The target was a putative PIN-family toxin component of a toxin-antitoxin system from Bacteroidota.

Target sequence: MKKSKCFVLDTNVIVSGILFPNSVPALAIKKAFNTGKVIVSEETMKELTRILSDNRFDKYVSFAKRQVFLLNFENVSEIVEHIDNVKLSRDPNDDKFLSLANSGKASAIITGDSDLLTLHPFGKIQIITPVEFLEKF

Starting minibinder sequence: RRRRRAAFREAIRIFRSGEPSSPDEFVELLRRLVARDDDGDAWETMDLTFELFDSLDEGRQELFLALFRRAARRR

The two are predicted to dock like this:
């Protein structure tokens, strides 16, 4: 039986889940992969790679472990290659998540960023916190 | 699911006994561990990979990463 729902995880949710494996963000990541497909774009993967390559995280999770995570995450995620860009948020860095969710027809964007959360609902797409995602999905 | 757990146990057994005697066979074990199907075992794959990685000392962690890069594929 195929999973039909698609989810977008913002970068900070992913990073928090790696750093704190029993945290609410970690549980949300697990639920997203277990109940649907996690979608990514070239832009969101570039941002995640850049952030997880930064040595400031060395004291929390080794560089080698962060690299294993990136390879795993990319392998199990679905890439959306045709992105129609949107300019709807006050922070241009957030537009990549909106563009991805719209182009990939996501059911939800899972984020703690207030600039994104104030845009909820984005058409048929929910923009919700990890806590709300765990409750609703 | 059972196949991923069997591959995980075999990988631990190999690394605990020393270095893999056949890198190609170990890469194939890793490919089975990261194999994806439509039933959505993505989290289990990530979880088992981390459990294996965390069970290794630093030297073997570096070897694992090198072999894992050979096994993994971009999507």
């Amino acid at each position: 039986m195929k999973k039909s729902k698609c989810f977008v995880l913002d970068t900070n949710v992913i990073v928090s889940g790696i750093l704190f494996p029993n945290s609410v963000p970690a549980l949300a990541i697990k639920k997203a992969f277990n109940t649907g497909k996690v979608i990514v774009s070239e832009e969101t993967m570039k941002e995640l790679t850049r952030i997880l390559s930064d040595n400031r995280f060395d004291k929390y999770v080794s560089f080698a472990k962060r690299q294993v995570f990136l390879l795993n995450f990319e392998n199990v995620s679905e890439i959306v290659e045709h992105i129609d860009n949107v300019k709807l948020s006050r922070d241009p860095n957030d537009d990549k998540f909106l563009s991805l969710a719209n182009s990939g027809k996501a059911s939800a964007i899972i984020t703690g960023d207030s600039d994104l959360l104030t845009l909820h609902p984005f058409g048929k797409i929910q923009i919700i916190t990890p806590v709300e995602f765990l409750e609703k999905f | 699911r059972r196949r991923r757990r069997a591959a995980f146990r075999e990988a631990i057994r190999i690394f605990r006994s020393g270095e893999p005697s056949s890198p190609d066979e170990f890469v194939e074990l890793l490919r089975r561990l990261v194999a994806r199907d439509d039933d959505g075992d993505a989290w289990e794959t990530m979880d088992l990979t981390f459990e294996l990685f965390d069970s290794l000392d630093e030297g073997r962690q570096e070897l694992f990463l090198a072999l894992f890069r050979r096994a993994a594929r971009r999507r």

All structures and binding outcomes were predicted from computed complexes; none was measured.

## Mutant 1

Carrying aspartate 54 to glutamine, phenylalanine 64 to glutamine and phenylalanine 68 to methionine, the binder was predicted to attach far less firmly than the starting design. Asp54, in helix 3, had formed a salt bridge with target Lys65. In binder helix 4, Phe64 had rested on target Val68, and Phe68 on target Val68, Leu71 and Asn72. The mutant lacked a reliable pose, and the losses of charge and aromatic surface could not be separated.

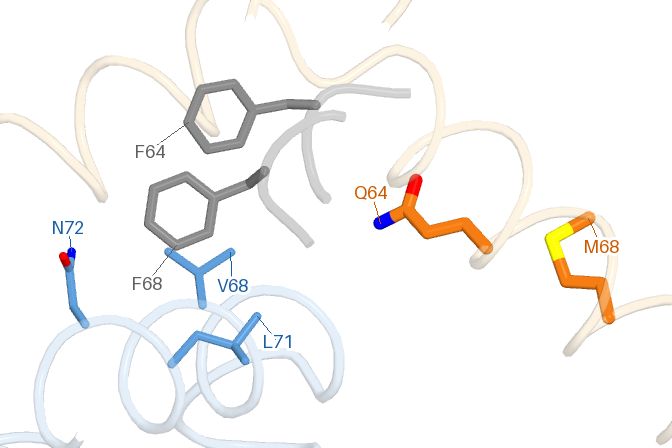
Binder Phe68Met and Phe64Gln overlaid on the earlier pose near target Val68, Leu71 and Asn72, with old side chains gray, new ones orange and target residues blue. The close-ups each come from a single predicted structure, whose polar contacts are dashed; the discussion ignores those that don't recur across predictions.

## Mutant 2

With arginine 69 to phenylalanine, predicted affinity fell sharply. This helix 4 arginine had hydrogen-bonded to target Gln67 while lying against target Leu71. Phenylalanine could supply nonpolar surface but no hydrogen-bond donor, which may explain why no dependable complex emerged.

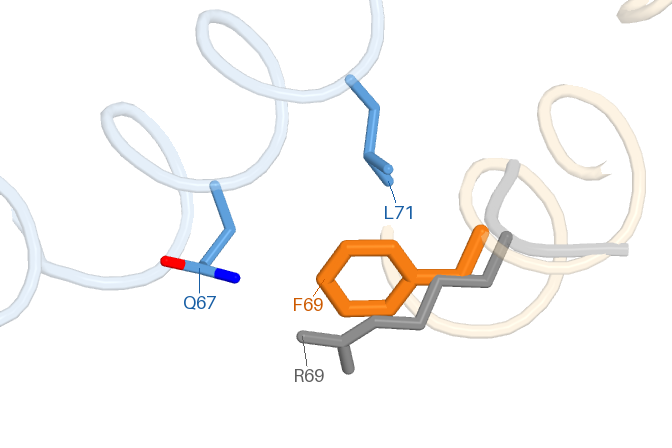
Binder Arg69Phe beside target Gln67 and Leu71.

## Mutant 3

Phenylalanine 50 to histidine was predicted to be roughly neutral. From helix 3, the original ring had met target Lys65, Val68 and Phe69. The smaller, more polar histidine retained only Phe69, and binder Thr49 lost its hydrogen bond to target Asn72. Apparently neither loss mattered much.

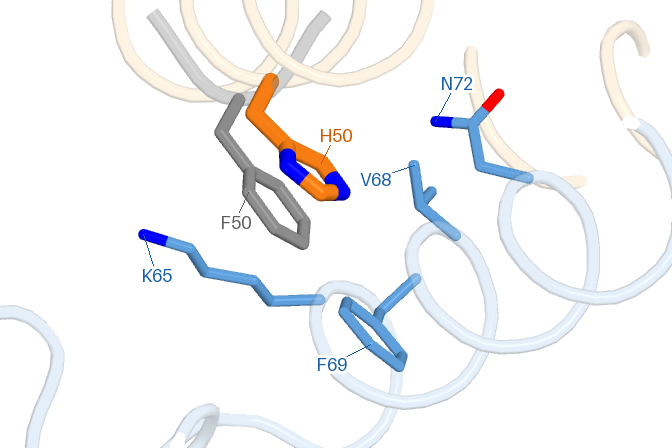
Binder Phe50His with target Lys65, Val68, Phe69 and Asn72.

## Mutant 4

Engineered into the current lead, alanine 42 to tyrosine loosened modelled binding. Both side chains reached from helix 3 to target Phe33 and Val76. Binder Trp43 gained contact with target Phe69, but binder Met46 left target Val76 and binder Thr49 disengaged from target Asn72. The bulky ring may have displaced the helix.

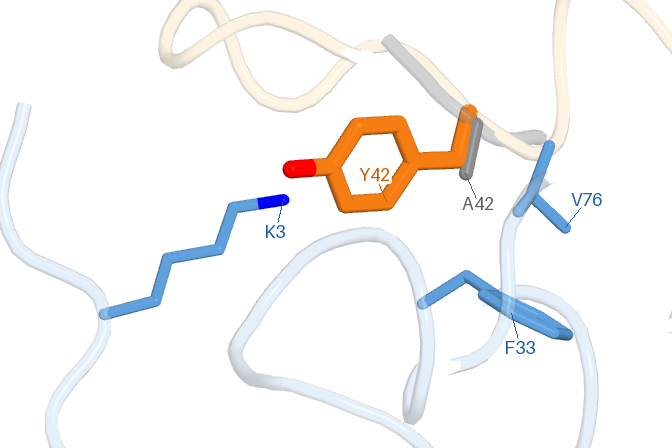
Binder Ala42Tyr with target Lys3, Phe33 and Val76.

## Mutant 5

Bearing aspartate 39 to isoleucine, the binder was expected to hold less firmly. This loop aspartate had only grazed target Met1, so contacts did not explain the mutant's uncertain placement. A branched, nonpolar residue perhaps suited the loop poorly.

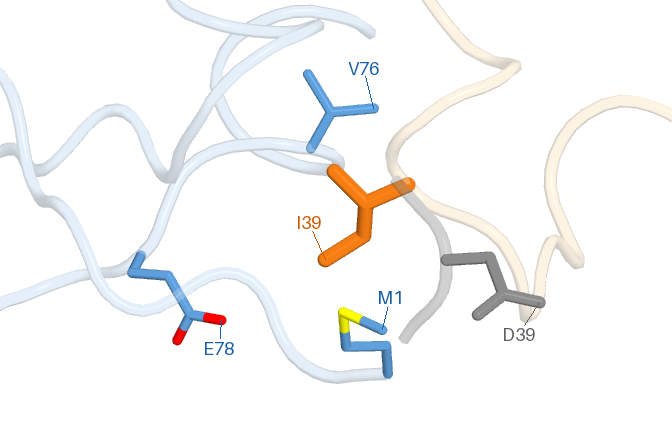
Binder Asp39Ile overlaid on the earlier pose near target Met1, Val76 and Glu78.

## Mutant 6

With valine 34 to isoleucine, predicted affinity rose, and this mutant became the current lead. The residue, in helix 2, kept its backbone hydrogen bond to target Asn75. No new contact accounted for the gain, although the extra carbon may have improved local packing.

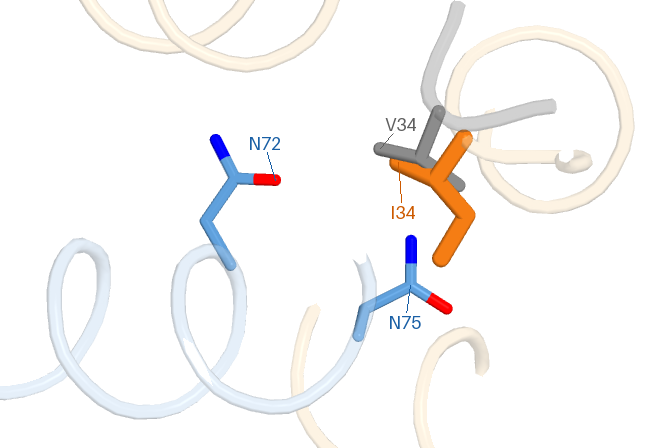
Binder Val34Ile near target Asn72 and Asn75.

## Mutant 7

Phenylalanine 53 to tryptophan, aspartate 54 to glutamine and phenylalanine 64 to methionine together gave a far worse predicted binder, without a trustworthy pose. Phe53, in helix 3, had fitted against target Ala64, Lys65 and Val68. A larger ring might have crowded that site, but the salt bridge to target Lys65 and the binder's Phe64 ring were removed as well.

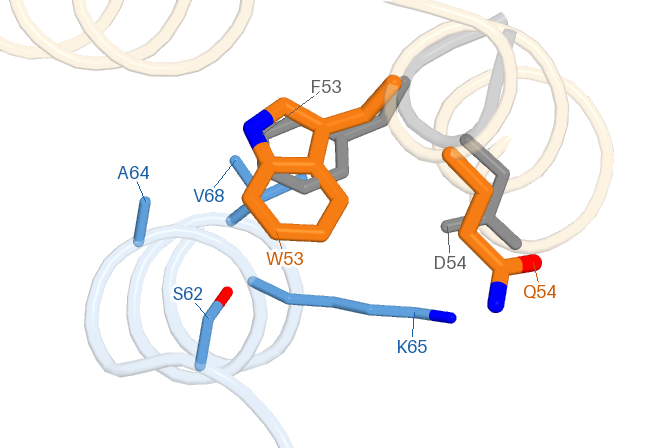
Binder Phe53Trp and Asp54Gln overlaid on the earlier pose near target Ser62, Ala64, Lys65 and Val68.

## Mutant 8

Introduced together, alanine 42 to methionine, methionine 46 to glycine and phenylalanine 64 to threonine greatly weakened modelled binding and left the pose unresolved. Met46 had extended from helix 3 across target Phe33, Phe69, Asn72 and Val76. Glycine could not cover this largely hydrophobic patch, though added bulk at binder position 42 or the loss of binder Phe64 could also have been responsible.

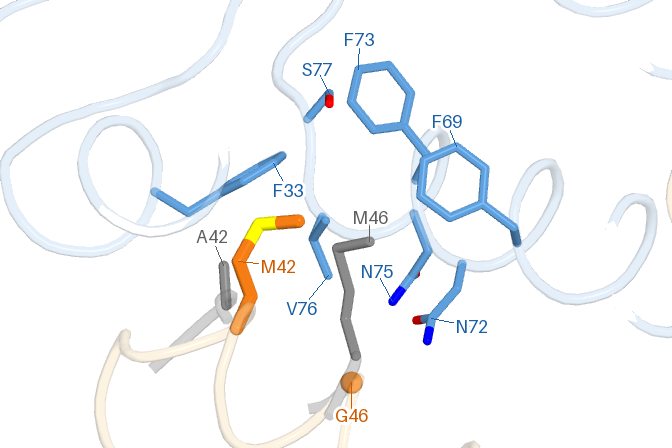
Binder Ala42Met and Met46Gly overlaid on the earlier pose near target Phe33, Phe69, Asn72 and Val76.

## Mutant 9

Carrying tryptophan 43 to glutamate, threonine 49 to serine and phenylalanine 53 to arginine, the binder was predicted to attach far less firmly. Along helix 3, Trp43 had contacted target Lys30 and Phe33, Thr49 target Asn72, and Phe53 the patch around target Val68. Exchanging rings for charges may have removed too much nonpolar surface, but no credible complex was available to apportion the loss.

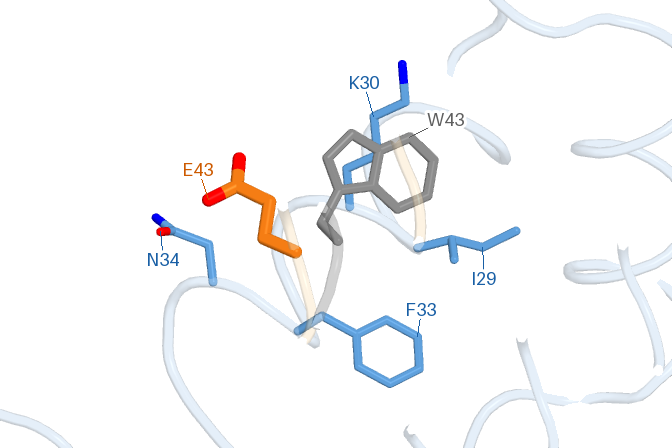
Binder Trp43Glu with target Ile29, Lys30, Phe33 and Asn34.

## Mutant 10

With alanine 72 to leucine, predicted affinity was essentially unchanged. The longer side chain, on helix 4, stayed against target Leu71 and also reached target Asn75. There seemed to be room here, but little reward for filling it.

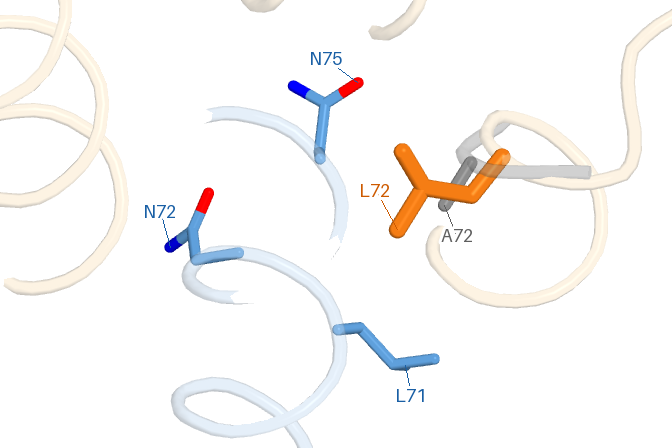
Binder Ala72Leu with target Leu71, Asn72 and Asn75.

## Mutant 11

Phenylalanine 50 to valine, glutamate 62 to glutamine and arginine 69 to tyrosine yielded a much poorer predicted binder that could not be placed with confidence. Binder Glu62, in helix 4, had only brushed target Ala64, and binder position 50 had already tolerated histidine. Losing the arginine that bonded to target Gln67 was a plausible cause, given mutant 2, but was not isolated here.

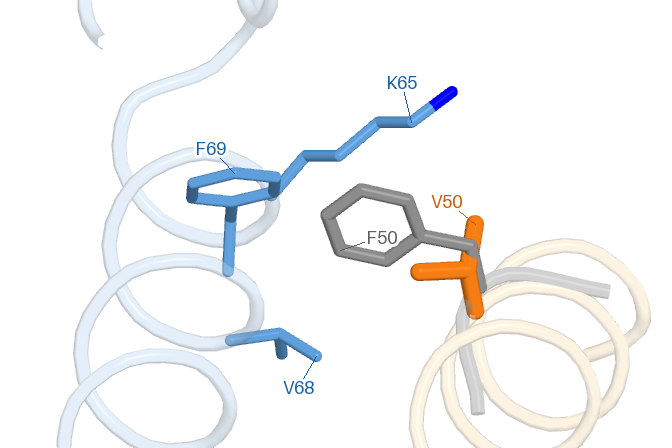
Binder Phe50Val with target Lys65, Val68 and Phe69.

## Mutant 12

Engineered into the current lead alone, tryptophan 43 to glutamate preserved modelled binding. Glutamate only skimmed target Lys30, Phe33 and Asn34, so the tryptophan's packing appeared dispensable. The loss in mutant 9 therefore probably involved the replacements at binder position 49 or 53.

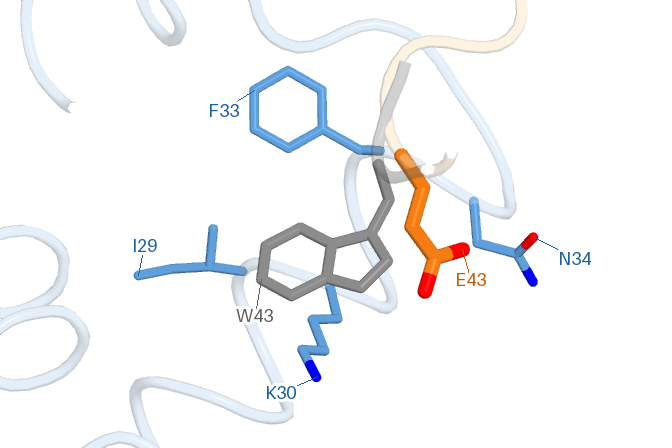
Binder Trp43Glu near target Ile29, Lys30, Phe33 and Asn34.

## Mutant 13

Bearing aspartate 54 to proline, the binder was expected to hold far less firmly, and no reliable pose was found. Proline removed the charge that paired with target Lys65, as glutamine had in mutants 1 and 7. It could also have distorted helix 3, so the salt bridge's own contribution remained uncertain.

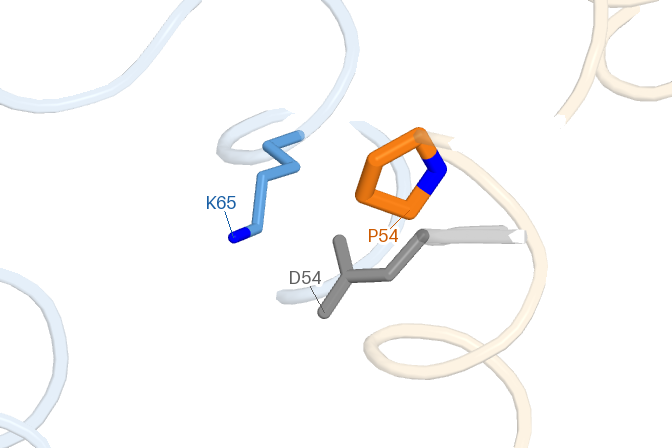
Binder Asp54Pro beside target Lys65.

## Mutant 14

With glycine 40 to alanine, phenylalanine 50 to asparagine and alanine 72 to leucine, predicted affinity stayed about level. Binder loop position 40 made no persistent contact before or after, and binder Leu72 again reached target Leu71 and Asn75. Asn50 gave up the ring's packing and only lightly touched target Val68 and Asn72, further suggesting that an aromatic residue was optional there.

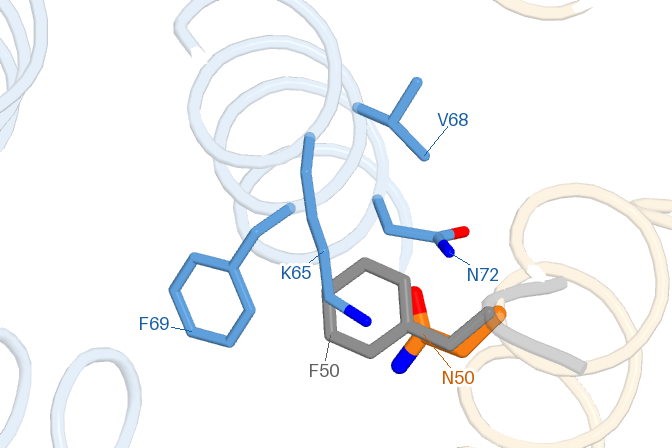
Binder Phe50Asn with target Lys65, Val68, Phe69 and Asn72.

## Mutant 15

Threonine 45 to isoleucine gave a better predicted binder, which became the current lead and retained Ile34. Both residues leaned from helix 3 onto target Val76. Exchanging a hydroxyl for an ethyl group kept the branched shape and probably matched the nonpolar valine better.

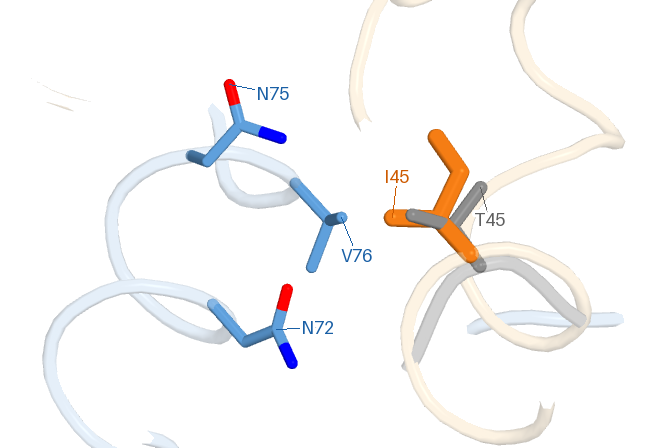
Binder Thr45Ile with target Asn72, Asn75 and Val76.

## Mutant 16

Introduced together, alanine 42 to glycine, tryptophan 43 to glutamate and arginine 73 to alanine tightened modelled binding, and all were carried into the new lead. Gly42 only grazed target Phe33 and Val76, while Glu43 settled against target Lys30 and Asn34. Position 73, in the binder's tail, had no lasting contact in either form. Reduced bulk may have let an acidic side chain approach the lysine, but Glu43 alone had been neutral, and no single replacement could be credited.

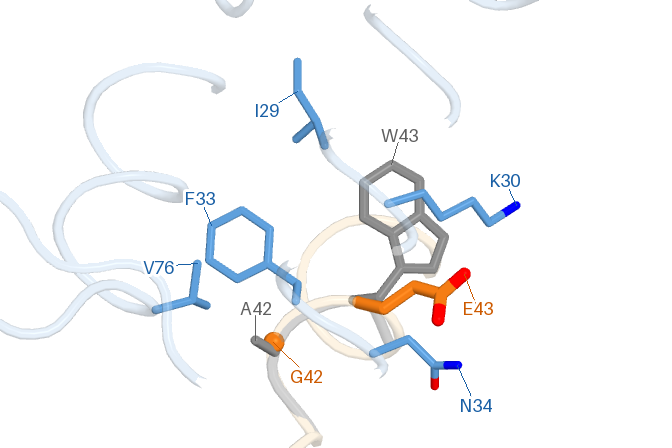
Binder Trp43Glu and Ala42Gly with target Lys30, Phe33, Asn34 and Val76.

## Mutant 17

Carrying glutamate 62 to asparagine, the binder was predicted to attach about as firmly as the current lead, which was kept. Both residues made only glancing contact with target Ala64. Binder Glu43 lost its packing against target Lys30 at no evident cost, suggesting that this contact was secondary.

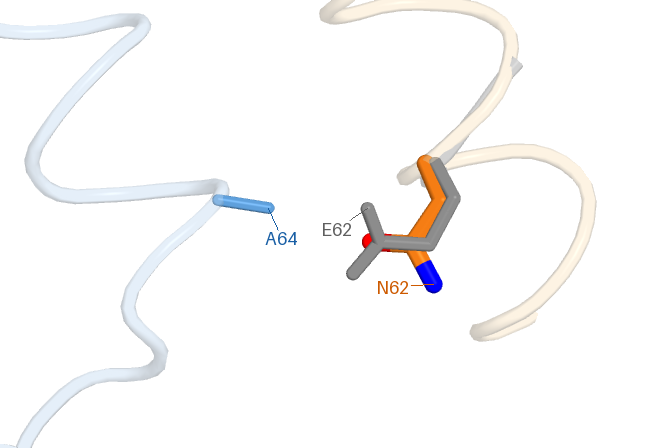
Binder Glu62Asn near target Ala64.

## The final design and the target's preferences

Mutant 16 was the best design overall, with a confidently modelled interface and far stronger predicted binding than the starting design. It carried Ile34, Gly42, Glu43, Ile45 and Ala73.

Final sequence: RRRRRAAFREAIRIFRSGEPSSPDEFVELLRRLIARDDDGDGEEIMDLTFELFDSLDEGRQELFLALFRRAAARR

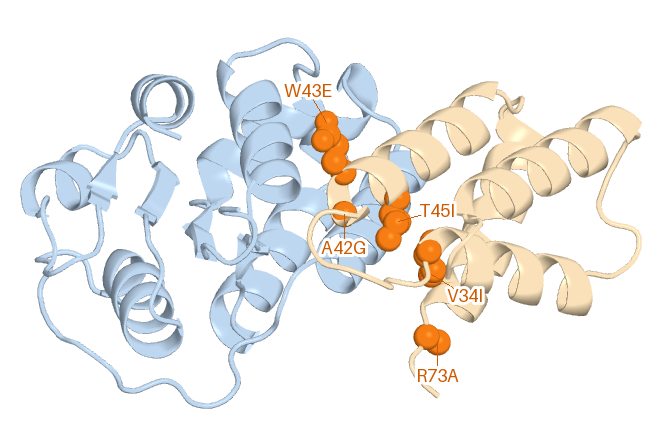
The final complex, with the target pale blue, the binder pale orange and side chains that differ from the start as orange spheres.

The predictions favored nonpolar coverage of the target helix running from Ala64 to Val76, together with nearby target Phe33. Binder Met46, Phe53, Phe64, Leu65 and Phe68 supplied much of it, although none was tested alone. Isoleucine was preferred at binder position 45, against target Val76, and at position 34, whose backbone bonded to target Asn75.

Polar contacts bordered this surface. The models favored keeping binder Arg69 against target Gln67 and, less conclusively, binder Asp54 against target Lys65. Binder Arg36, never varied, finished with a salt bridge to target Glu78 and hydrogen bonds to the backbone of target Asn75 and Ser77.

On the binder, position 42 appeared to need a small residue, whereas positions 43, 50 and 62 accepted polar replacements and position 72 accepted leucine. The predictions argued against tyrosine at 42, isoleucine at 39, proline at 54, an aromatic ring in place of Arg69, and combined replacements that disturbed Met46, Phe53, Phe64 or Phe68.